User: What is the target, and where does the nanobody sit on it?

Target sequence: MTQAAGLAFLVNRKTGSRHRINDVKLGKESSDLPKFSTVRRYTTQELPPSVDLREFMTPVEDQEQMGSCVANALAGAYEFLVKKNSGQHIDFSRLFIYYNARIQDGEQEDDLEDQGTYITSAIEALKKIGCCKEELHPYREAYVNHKPPQPCYLEAAKYRISEGMQLKIDLEEMKACLAQGYPFAFGLKIFESFAKAEENNRGRVPMPTDRDKSSDEEPGWHAMLAVGYSDLSECFIVRNSWGATWVSTVHRLLKF

Starting nanobody: QVQLQESGGGLEQAGDSLRLSCAASGLIVSKVNMGWFRQAPGKEREFVAYIEGRSGDTYYTNSVKGRFTISRDNAKNTVYLQMNSLKPEDTAVYYCARARGIRPPRKLENVKYWGQGTQVTVSS

In silico complex, binder last:
């Protein structure tokens, strides 16, 4: 997995659509996070041929022009866990997560920029601070760099995660995580061909082309949420944050 | 207020060594991506080296690999560039840089704060 810089938007040349990218870093694998392998219950032979967690997913959201893909993915994951465990649909504040994750990254409160964040920083913020509901800190571009008001932090303290776990980049471990009922956030290097899923691929993300691989332009990084897999199609089911109207589908299929 | 203050530049002969320092205030060097760029007379400012904040991993431009070492002292909030086996083509103004957000400071557009620069001159 290679890191890339410089791209702020992915542009669909046919439609003119622009989608924010290069707004995530995974962070170095850290010994501080517990490893999923310690709680894995499935052997390779026991893995089901498919998993689909979409029943408990909340509605797909749109990050719009903000570099908040990490916050969108983790809000989706947390909303999933709450909905699965309690039946409640809580709409968590993506900008609250995004702000506090960037502070964990070492950004200055008085000179904050909309330049993305680390997945691990957002997990740390959800553990230490929690998250308020989006109605209390709404998703508006004018707020992207504003510190949430104190009532947001008081509410957030009621909604903290107990622990985040790290996954190896390993197909069987990733499937086991999904089979155990846990969606996972990930960063993906994406190319111009990724925009074609908007058009004619019926929700399947194409493999990188030879032009994509040989381009002198650095590829963009984007965070998403894995919510299932299918062995038949050899793909993961992923939730993106570019709105429900992006290719008329709610979720994408990414080849293994 | 973020400030980056370089020091340690000077006149050296080819083959000599020099250590540059960048004292930072208003930021924590262990949390952010810090780097060095240089600008020779009549040329564009170019990437030299950077250290990734969280991992401590280091990256170098090809012409300095094996000769230059970027490091940091987190207690002093200072980044260093150890420059060994100096060549006349290393003559430049050297700039300390702090990257924008999570970006690697390999390109000028990815730098948020610059120091004022320190001159390094290497005579043949």
């Amino acid at each position: 997995m290679t890191q890339a810089a410089g791209l702020a938007f992915l542009v669909n040349r046919k439609t003119g659509s622009r989608h924010r990218i290069n707004d995530v870093k995974l962070g170095k694998e850290s010994s501080d996070l517990p490893k999923f392998s310690t709680v894995r219950r499935y052997t390779t032979q026991e893995l089901p041929p498919s998993v689909d967690l979409r029943e408990f997913m909340t509605p797909v959201e749109d990050q719009e022009q903000m570099g908040s893909c990490v916050a969108n993915a983790l809000a989706g994951a947390y909303e999933f866990l709450v909905k699965k465990n309690s039946g409640q649909h809580i709409d968590f504040s993506r900008l609250f997560i995004y702000y506090n994750a960037r502070i964990q990254d070492g950004e200055q409160e008085d000179d904050l920029e909309d330049q993305g964040t680390y997945i691990t920083s957002a997990i740390e913020a959800l553990k230490k601070i929690g998250c308020c509901k989006e109605e209390l800190h709404p998703y508006r571009e004018a707020y992207v760099n504003h510190k949430p008001p104190q009532p947001c932090y008081l509410e957030a303290a009621k909604y903290r995660i107990s622990e985040g776990m790290q996954l190896k980049i390993d197909l069987e471990e990733m499937k086991a995580c999904l089979a155990q009922g846990y969606p996972f956030a990930f960063g993906l290097k994406i190319f111009e061909s990724f925009a074609k899923a908007e058009e004619n691929n019926r929700g399947r993300v194409p493999m990188p082309t030879d032009r994509d691989k040989s381009s002198d332009e650095e590829p963009g990084w984007h965070a998403m949420l894995a919510v299932g897999y299918s062995d038949l199609s050899e793909c993961f089911i992923v939730r993106n944050s570019w709105g429900a109207t992006w290719v008329s589908t709610v979720h994408r299929l990414l080849k293994f | 207020q973020v400030q980056l203050q370089e020091s340690g530049g000077g006149l050296e002969q080819a083959g000599d060594s020099l250590r540059l320092s960048c004292a930072a205030s208003g930021l924590i060097v262990s949390k952010v991506n810090m780097g060095w760029f240089r600008q020779a007379p009549g040329k564009e400012r170019e990437f030299v080296a950077y250290i990734e904040g969280r991992s401590g991993d280091t990256y170098y431009t090809n012409s300095v690999k094996g000769r230059f070492t970027i490091s940091r002292d987190n207690a002093k909030n200072t980044v260093y560039l150890q420059m060994n086996s100096l060549k006349p083509e290393d003559t430049a103004v050297y700039y300390c840089a702090r990257a924008r957000g999570i970006r690697p400071p390999r390109k000028l557009e990815n730098v948020k704060y610059w120091g004022q620069g320190t001159q390094v001159t290497v005579s043949s």

Model: It is a peptidase C1A papain C-terminal domain-containing protein from Bdelloidea, possibly just one domain. The site is mostly loops, including an acidic stretch from Gln104 to Tyr118, a segment bearing Lys25 and Lys28, and residues around Gly6. Numbering runs sequentially along each chain, not by an antibody scheme. All structures and binding effects here are a prediction model's judgments, not measurements.

User: What does S55E/R103Y do to the nanobody?

Model: The modelled interaction gets weaker. Originally, CDR2's Ser55 rests against target Lys28, while CDR3's Arg103 hydrogen-bonds to target Gln115 and the Asn22 backbone. The variant cannot be placed reliably, and neither swap can be blamed alone.

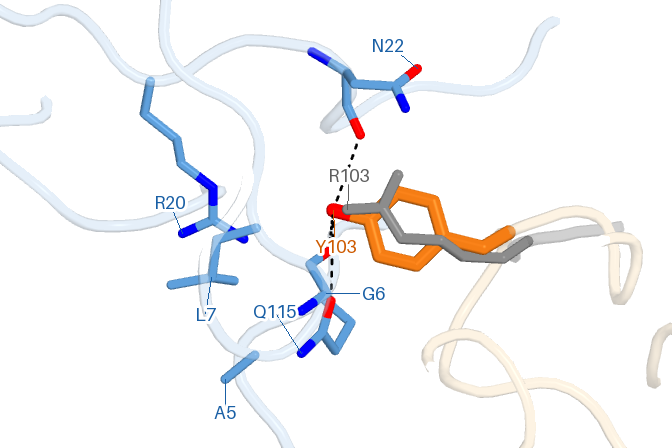
R103Y is shown near target Asn22 and Gln115, with the old side chain gray, the new one orange and target residues blue. Here and below, any dashes link polar atoms that lie close in one sampled model; the description keeps to bonds found in a majority of the models.

User: And R103K/N110D?

Model: Computed binding is about level, so the starting design stays. Lys103 avoids the like charge of target Arg20 but trades arginine's hydrogen bonds for one to the target's Gly6 backbone, perhaps an even exchange. CDR3 position 110 only grazes the target either way.

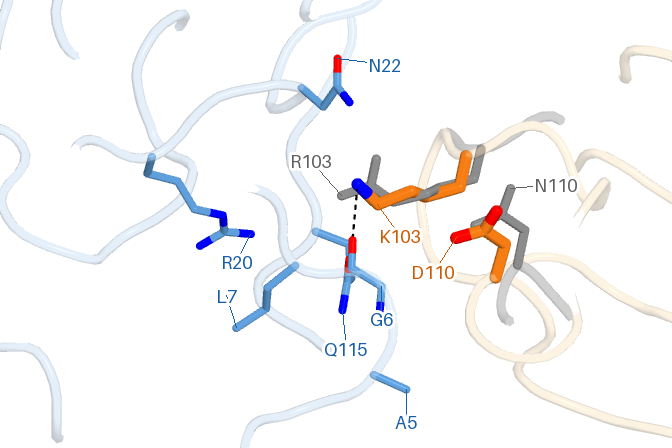
R103K/N110D is shown with target Gly6, Arg20 and Gln115.

User: What about E109I/Y113D, in CDR3?

Model: Computed binding drops sharply, leaving no dependable pose. Glu109 only brushes target Gly6, but Tyr113 hydrogen-bonds to target Asp111, which might repel an incoming aspartate.

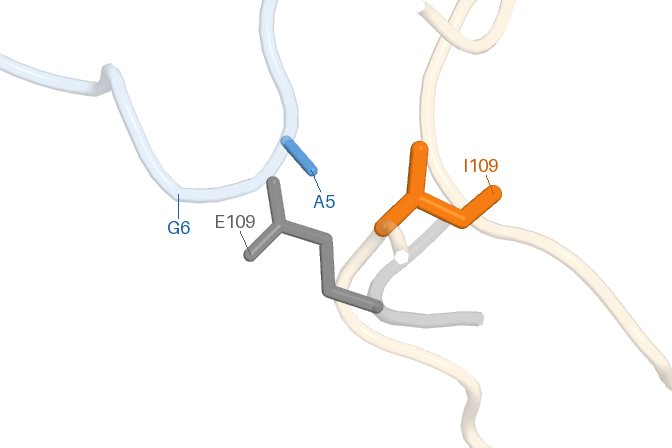
E109I is shown beside target Ala5 and Gly6.

User: How does R103G fare?

Model: It is less likely to bind, by the model. Glycine has no side chain to reach target Asn22 or Gln115 and may loosen the loop, though its placement is too uncertain to tell.

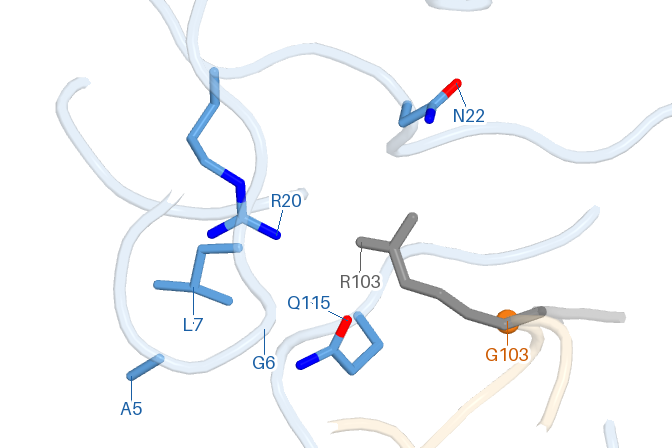
R103G is shown near target Asn22 and Gln115.

User: E109Q?

Model: The predicted effect is neutral, and the swap is not kept. Where glutamate skims target Gly6, glutamine hydrogen-bonds to target Gln3, suggesting that this charge is dispensable.

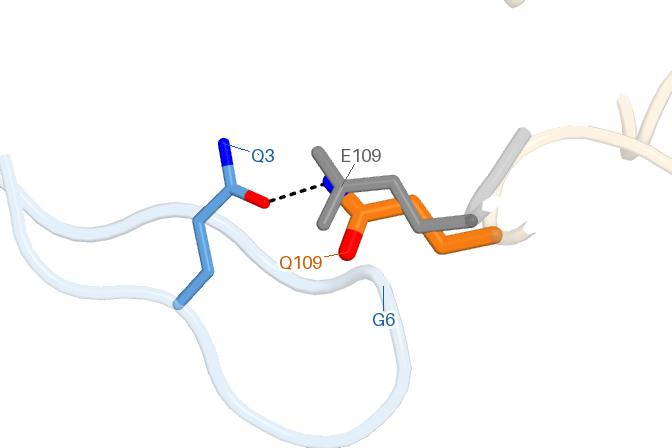
E109Q is shown with target Gln3 and Gly6.

User: What happens with I102S/Y113R?

Model: The modelled interaction gets much weaker, with no trustworthy pose. CDR3's Ile102 nestles among target Val24, Lys25, Gly116, Thr117 and Tyr118. Small, polar serine probably fills that space poorly, although replacing Tyr113 may also contribute.

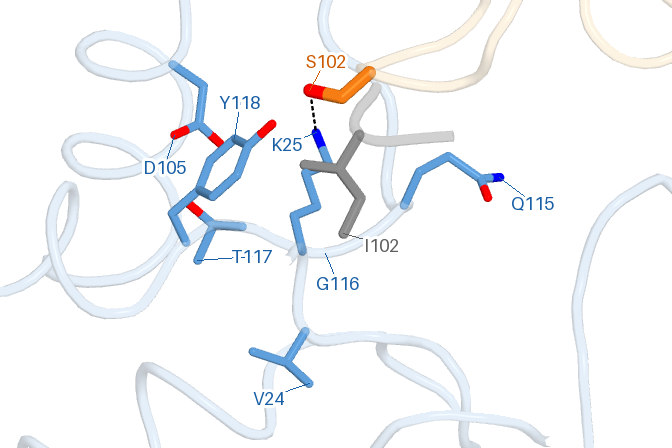
I102S is shown among target Val24, Lys25 and Tyr118.

User: And R98K?

Model: Computed binding goes up greatly, making this the best design so far. Both side chains at this CDR3 position form a salt bridge with target Glu107. Binder Lys112 gains packing against target Asp111, while binder Gly101 loses its backbone hydrogen bond to Glu107. Slimmer lysine may fit more comfortably, but the contacts don't explain so large a gain.

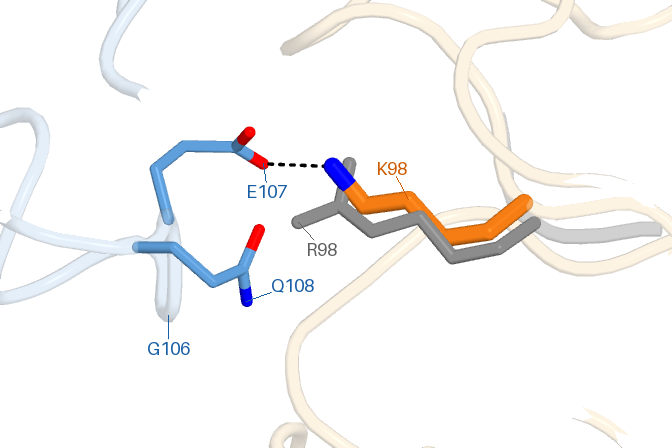
R98K is shown beside target Glu107.

User: With Lys98 in place, what does R54W/R103Y do?

Model: The predicted effect is negative. CDR2's Arg54 pairs with target Asp105 and hydrogen-bonds to Ser121 and the Gln104 backbone, whereas tryptophan just lies against target Gly27, Lys28 and Tyr118. Tyr103 exchanges a hydrogen bond to target Gln115 for bonds to the Gly6 and Asn22 backbones. Both variants containing R103Y lose ground, but neither isolates it.

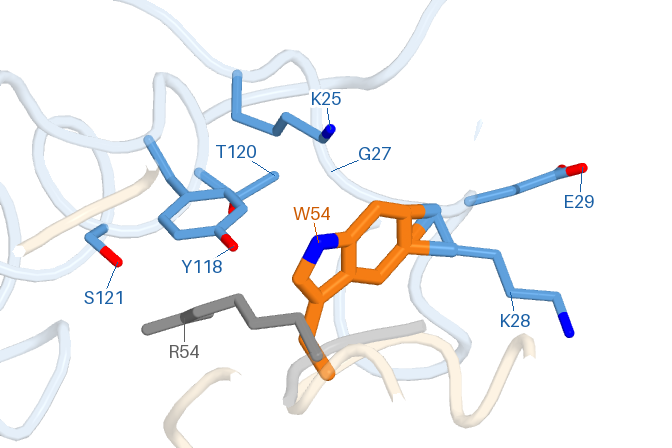
R54W is shown with target Gly27, Lys28 and Tyr118.

User: What about Y50K/D57S, in CDR2?

Model: This is expected to be a far weaker binder. Tyr50 lightly touches target Lys25, so lysine there brings two positive charges together. Ser57 also gives up aspartate's salt bridge to target Lys28. Both swaps plausibly suit this basic patch poorly.

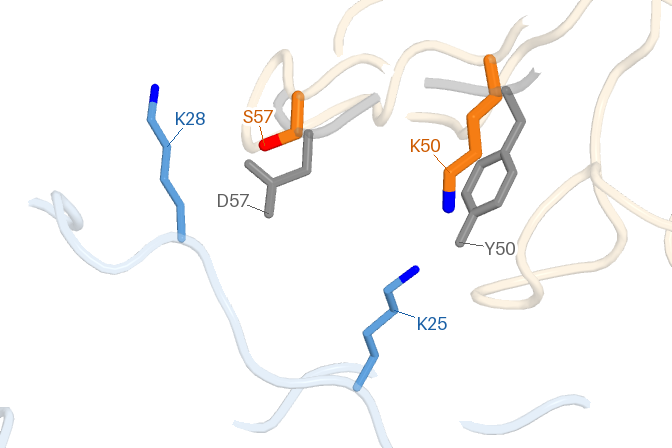
Y50K/D57S is shown near target Lys25 and Lys28.

User: And R54G?

Model: Computed binding hardly moves, and the best design so far stands. Glycine loses all of arginine's contacts, including the salt bridge to target Asp105, so they apparently bring little net benefit.

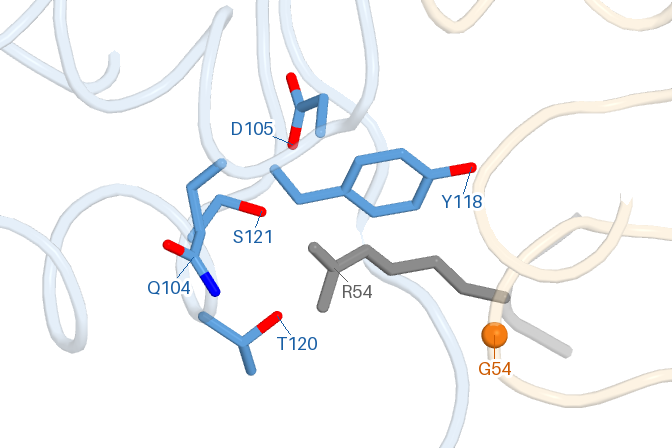
R54G is shown with target Asp105, Tyr118 and Ser121.

User: What does K112Y do?

Model: The predicted effect is strongly negative. CDR3's Lys112 forms a salt bridge with target Glu107, hydrogen-bonds to the Asp111 backbone and leans on Glu113. The variant has no reliable pose, probably because bulky, neutral tyrosine cannot complement that acidic cluster.

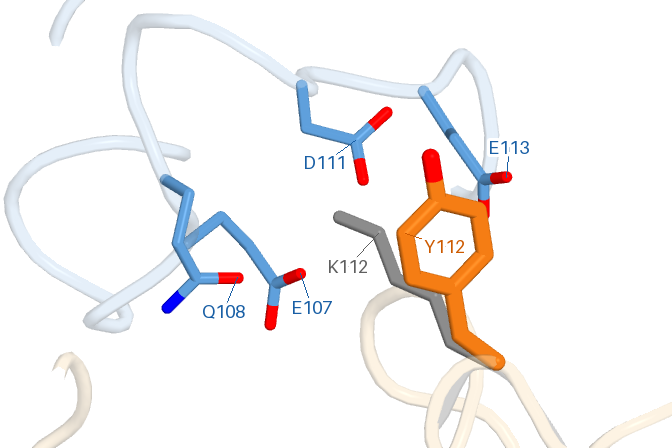
K112Y is laid onto the earlier design's pose, beside target Glu107, Asp111 and Glu113.

User: How about R54G/P104S?

Model: The modelled interaction gets stronger, and both swaps carry forward. Gly54 merely skims target Lys28 and Glu29. In CDR3, Pro104 has no stable contact, but serine hydrogen-bonds to target Lys25. Binder Ile102 adds a backbone hydrogen bond to that lysine, and binder Lys112 bonds to target Gln108. Since R54G alone is neutral, P104S likely supplies the gain, possibly with glycine's help.

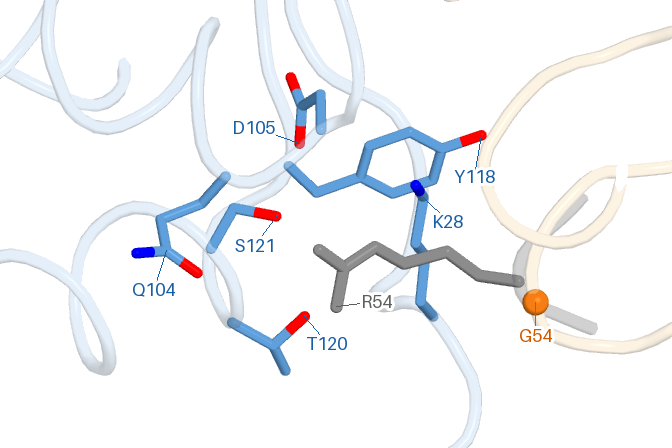
R54G is shown near target Lys28, Asp105 and Tyr118.

User: And V32L/L108P?

Model: It is more likely to bind, by the model, and becomes the best design so far. CDR1's Leu32 sits against target Gly106 as valine does, and CDR3 position 108 has no lasting contact before or after. Elsewhere, binder Arg100 packs against target Glu113, binder Ile102 bonds backbone to backbone with target Gln115, and binder Arg103 gains a salt bridge to target Asp23. CDR3 may settle better, through either swap or both.

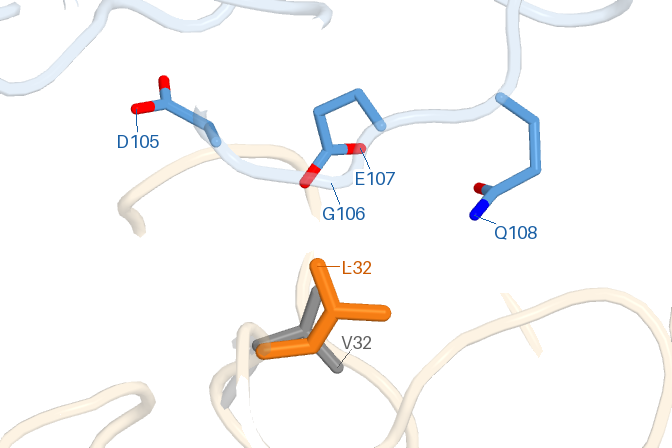
V32L is shown beside target Gly106.

User: What comes of G101E?

Model: Computed binding falls steeply, and the pose becomes uncertain. CDR3's Gly101 lies just within reach of target Glu107 and Gln115, so glutamate may bring both crowding and charge repulsion.

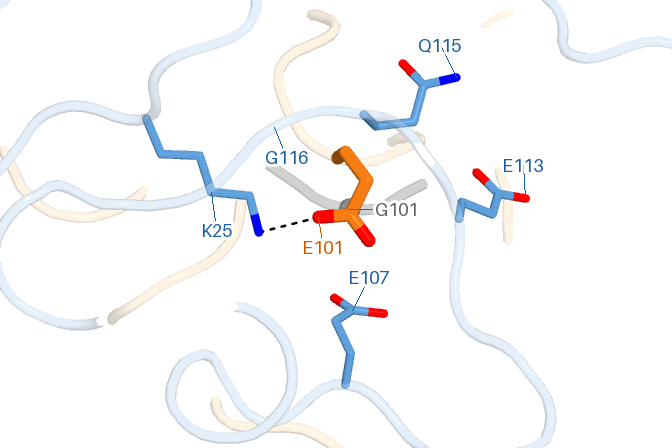
G101E is shown with target Glu107 and Gln115.

User: Y113H?

Model: It is expected to bind about equally well, so tyrosine stays. Histidine keeps the hydrogen bond to target Asp111. Binder Lys112 shifts its salt bridge from target Glu107 to Asp111, and new backbone bonds to target Gly6 and Lys28 may offset lost packing on Asp105 and Gln108.

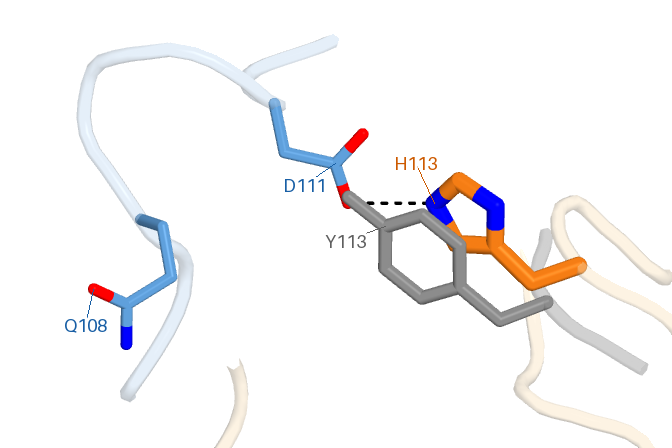
Y113H is shown near target Gln108 and Asp111.

User: What about N33Q/K98H?

Model: The modelled interaction gets far weaker. CDR1's Gln33 turns a glancing contact with target Tyr118 into a hydrogen bond, but His98, probably uncharged, loses the salt bridge to target Glu107. The Ile102 bond to target Gln115 and the Arg103 bridge to target Asp23 also disappear. Lost charge is a plausible cause, though the swaps aren't separated.

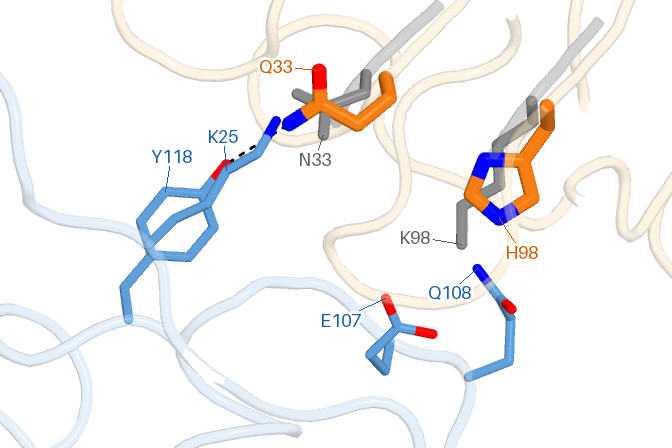
N33Q/K98H is shown with target Glu107 and Tyr118.

User: Which design is best overall?

Model: The one carrying V32L/R54G/R98K/P104S/L108P, which has a confidently modelled interface and is expected to be a much stronger binder than the start.

Final sequence: QVQLQESGGGLEQAGDSLRLSCAASGLIVSKLNMGWFRQAPGKEREFVAYIEGGSGDTYYTNSVKGRFTISRDNAKNTVYLQMNSLKPEDTAVYYCAKARGIRSPRKPENVKYWGQGTQVTVSS

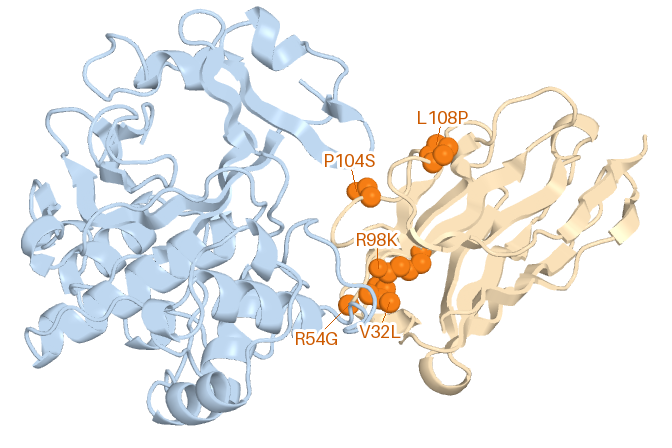
The whole complex is shown with the target pale blue, the binder pale orange and side chains that differ from the start as orange spheres.

User: What does this target want from a binder?

Model: The predictions favor a CDR3 that brings positive charge to the acidic loop: Lys98 and Lys112 at target Glu107, and Arg100 at target Glu113. Lysine is strongly preferred to arginine at 98. They also favor tiny Gly101, hydrophobic Ile102, arginine or perhaps lysine at 103, and a hydrogen-bonding ring, tyrosine or histidine, at 113. Ser104 and the Leu32/Pro108 pair appear helpful, while Arg54 and Glu109 are replaceable.

They disfavor glycine at 103, tyrosine at 112 and glutamate at 101. Paired swaps also caution against aspartate at 113, losing the charge at 98, and making CDR2 more positive opposite target Lys25 and Lys28.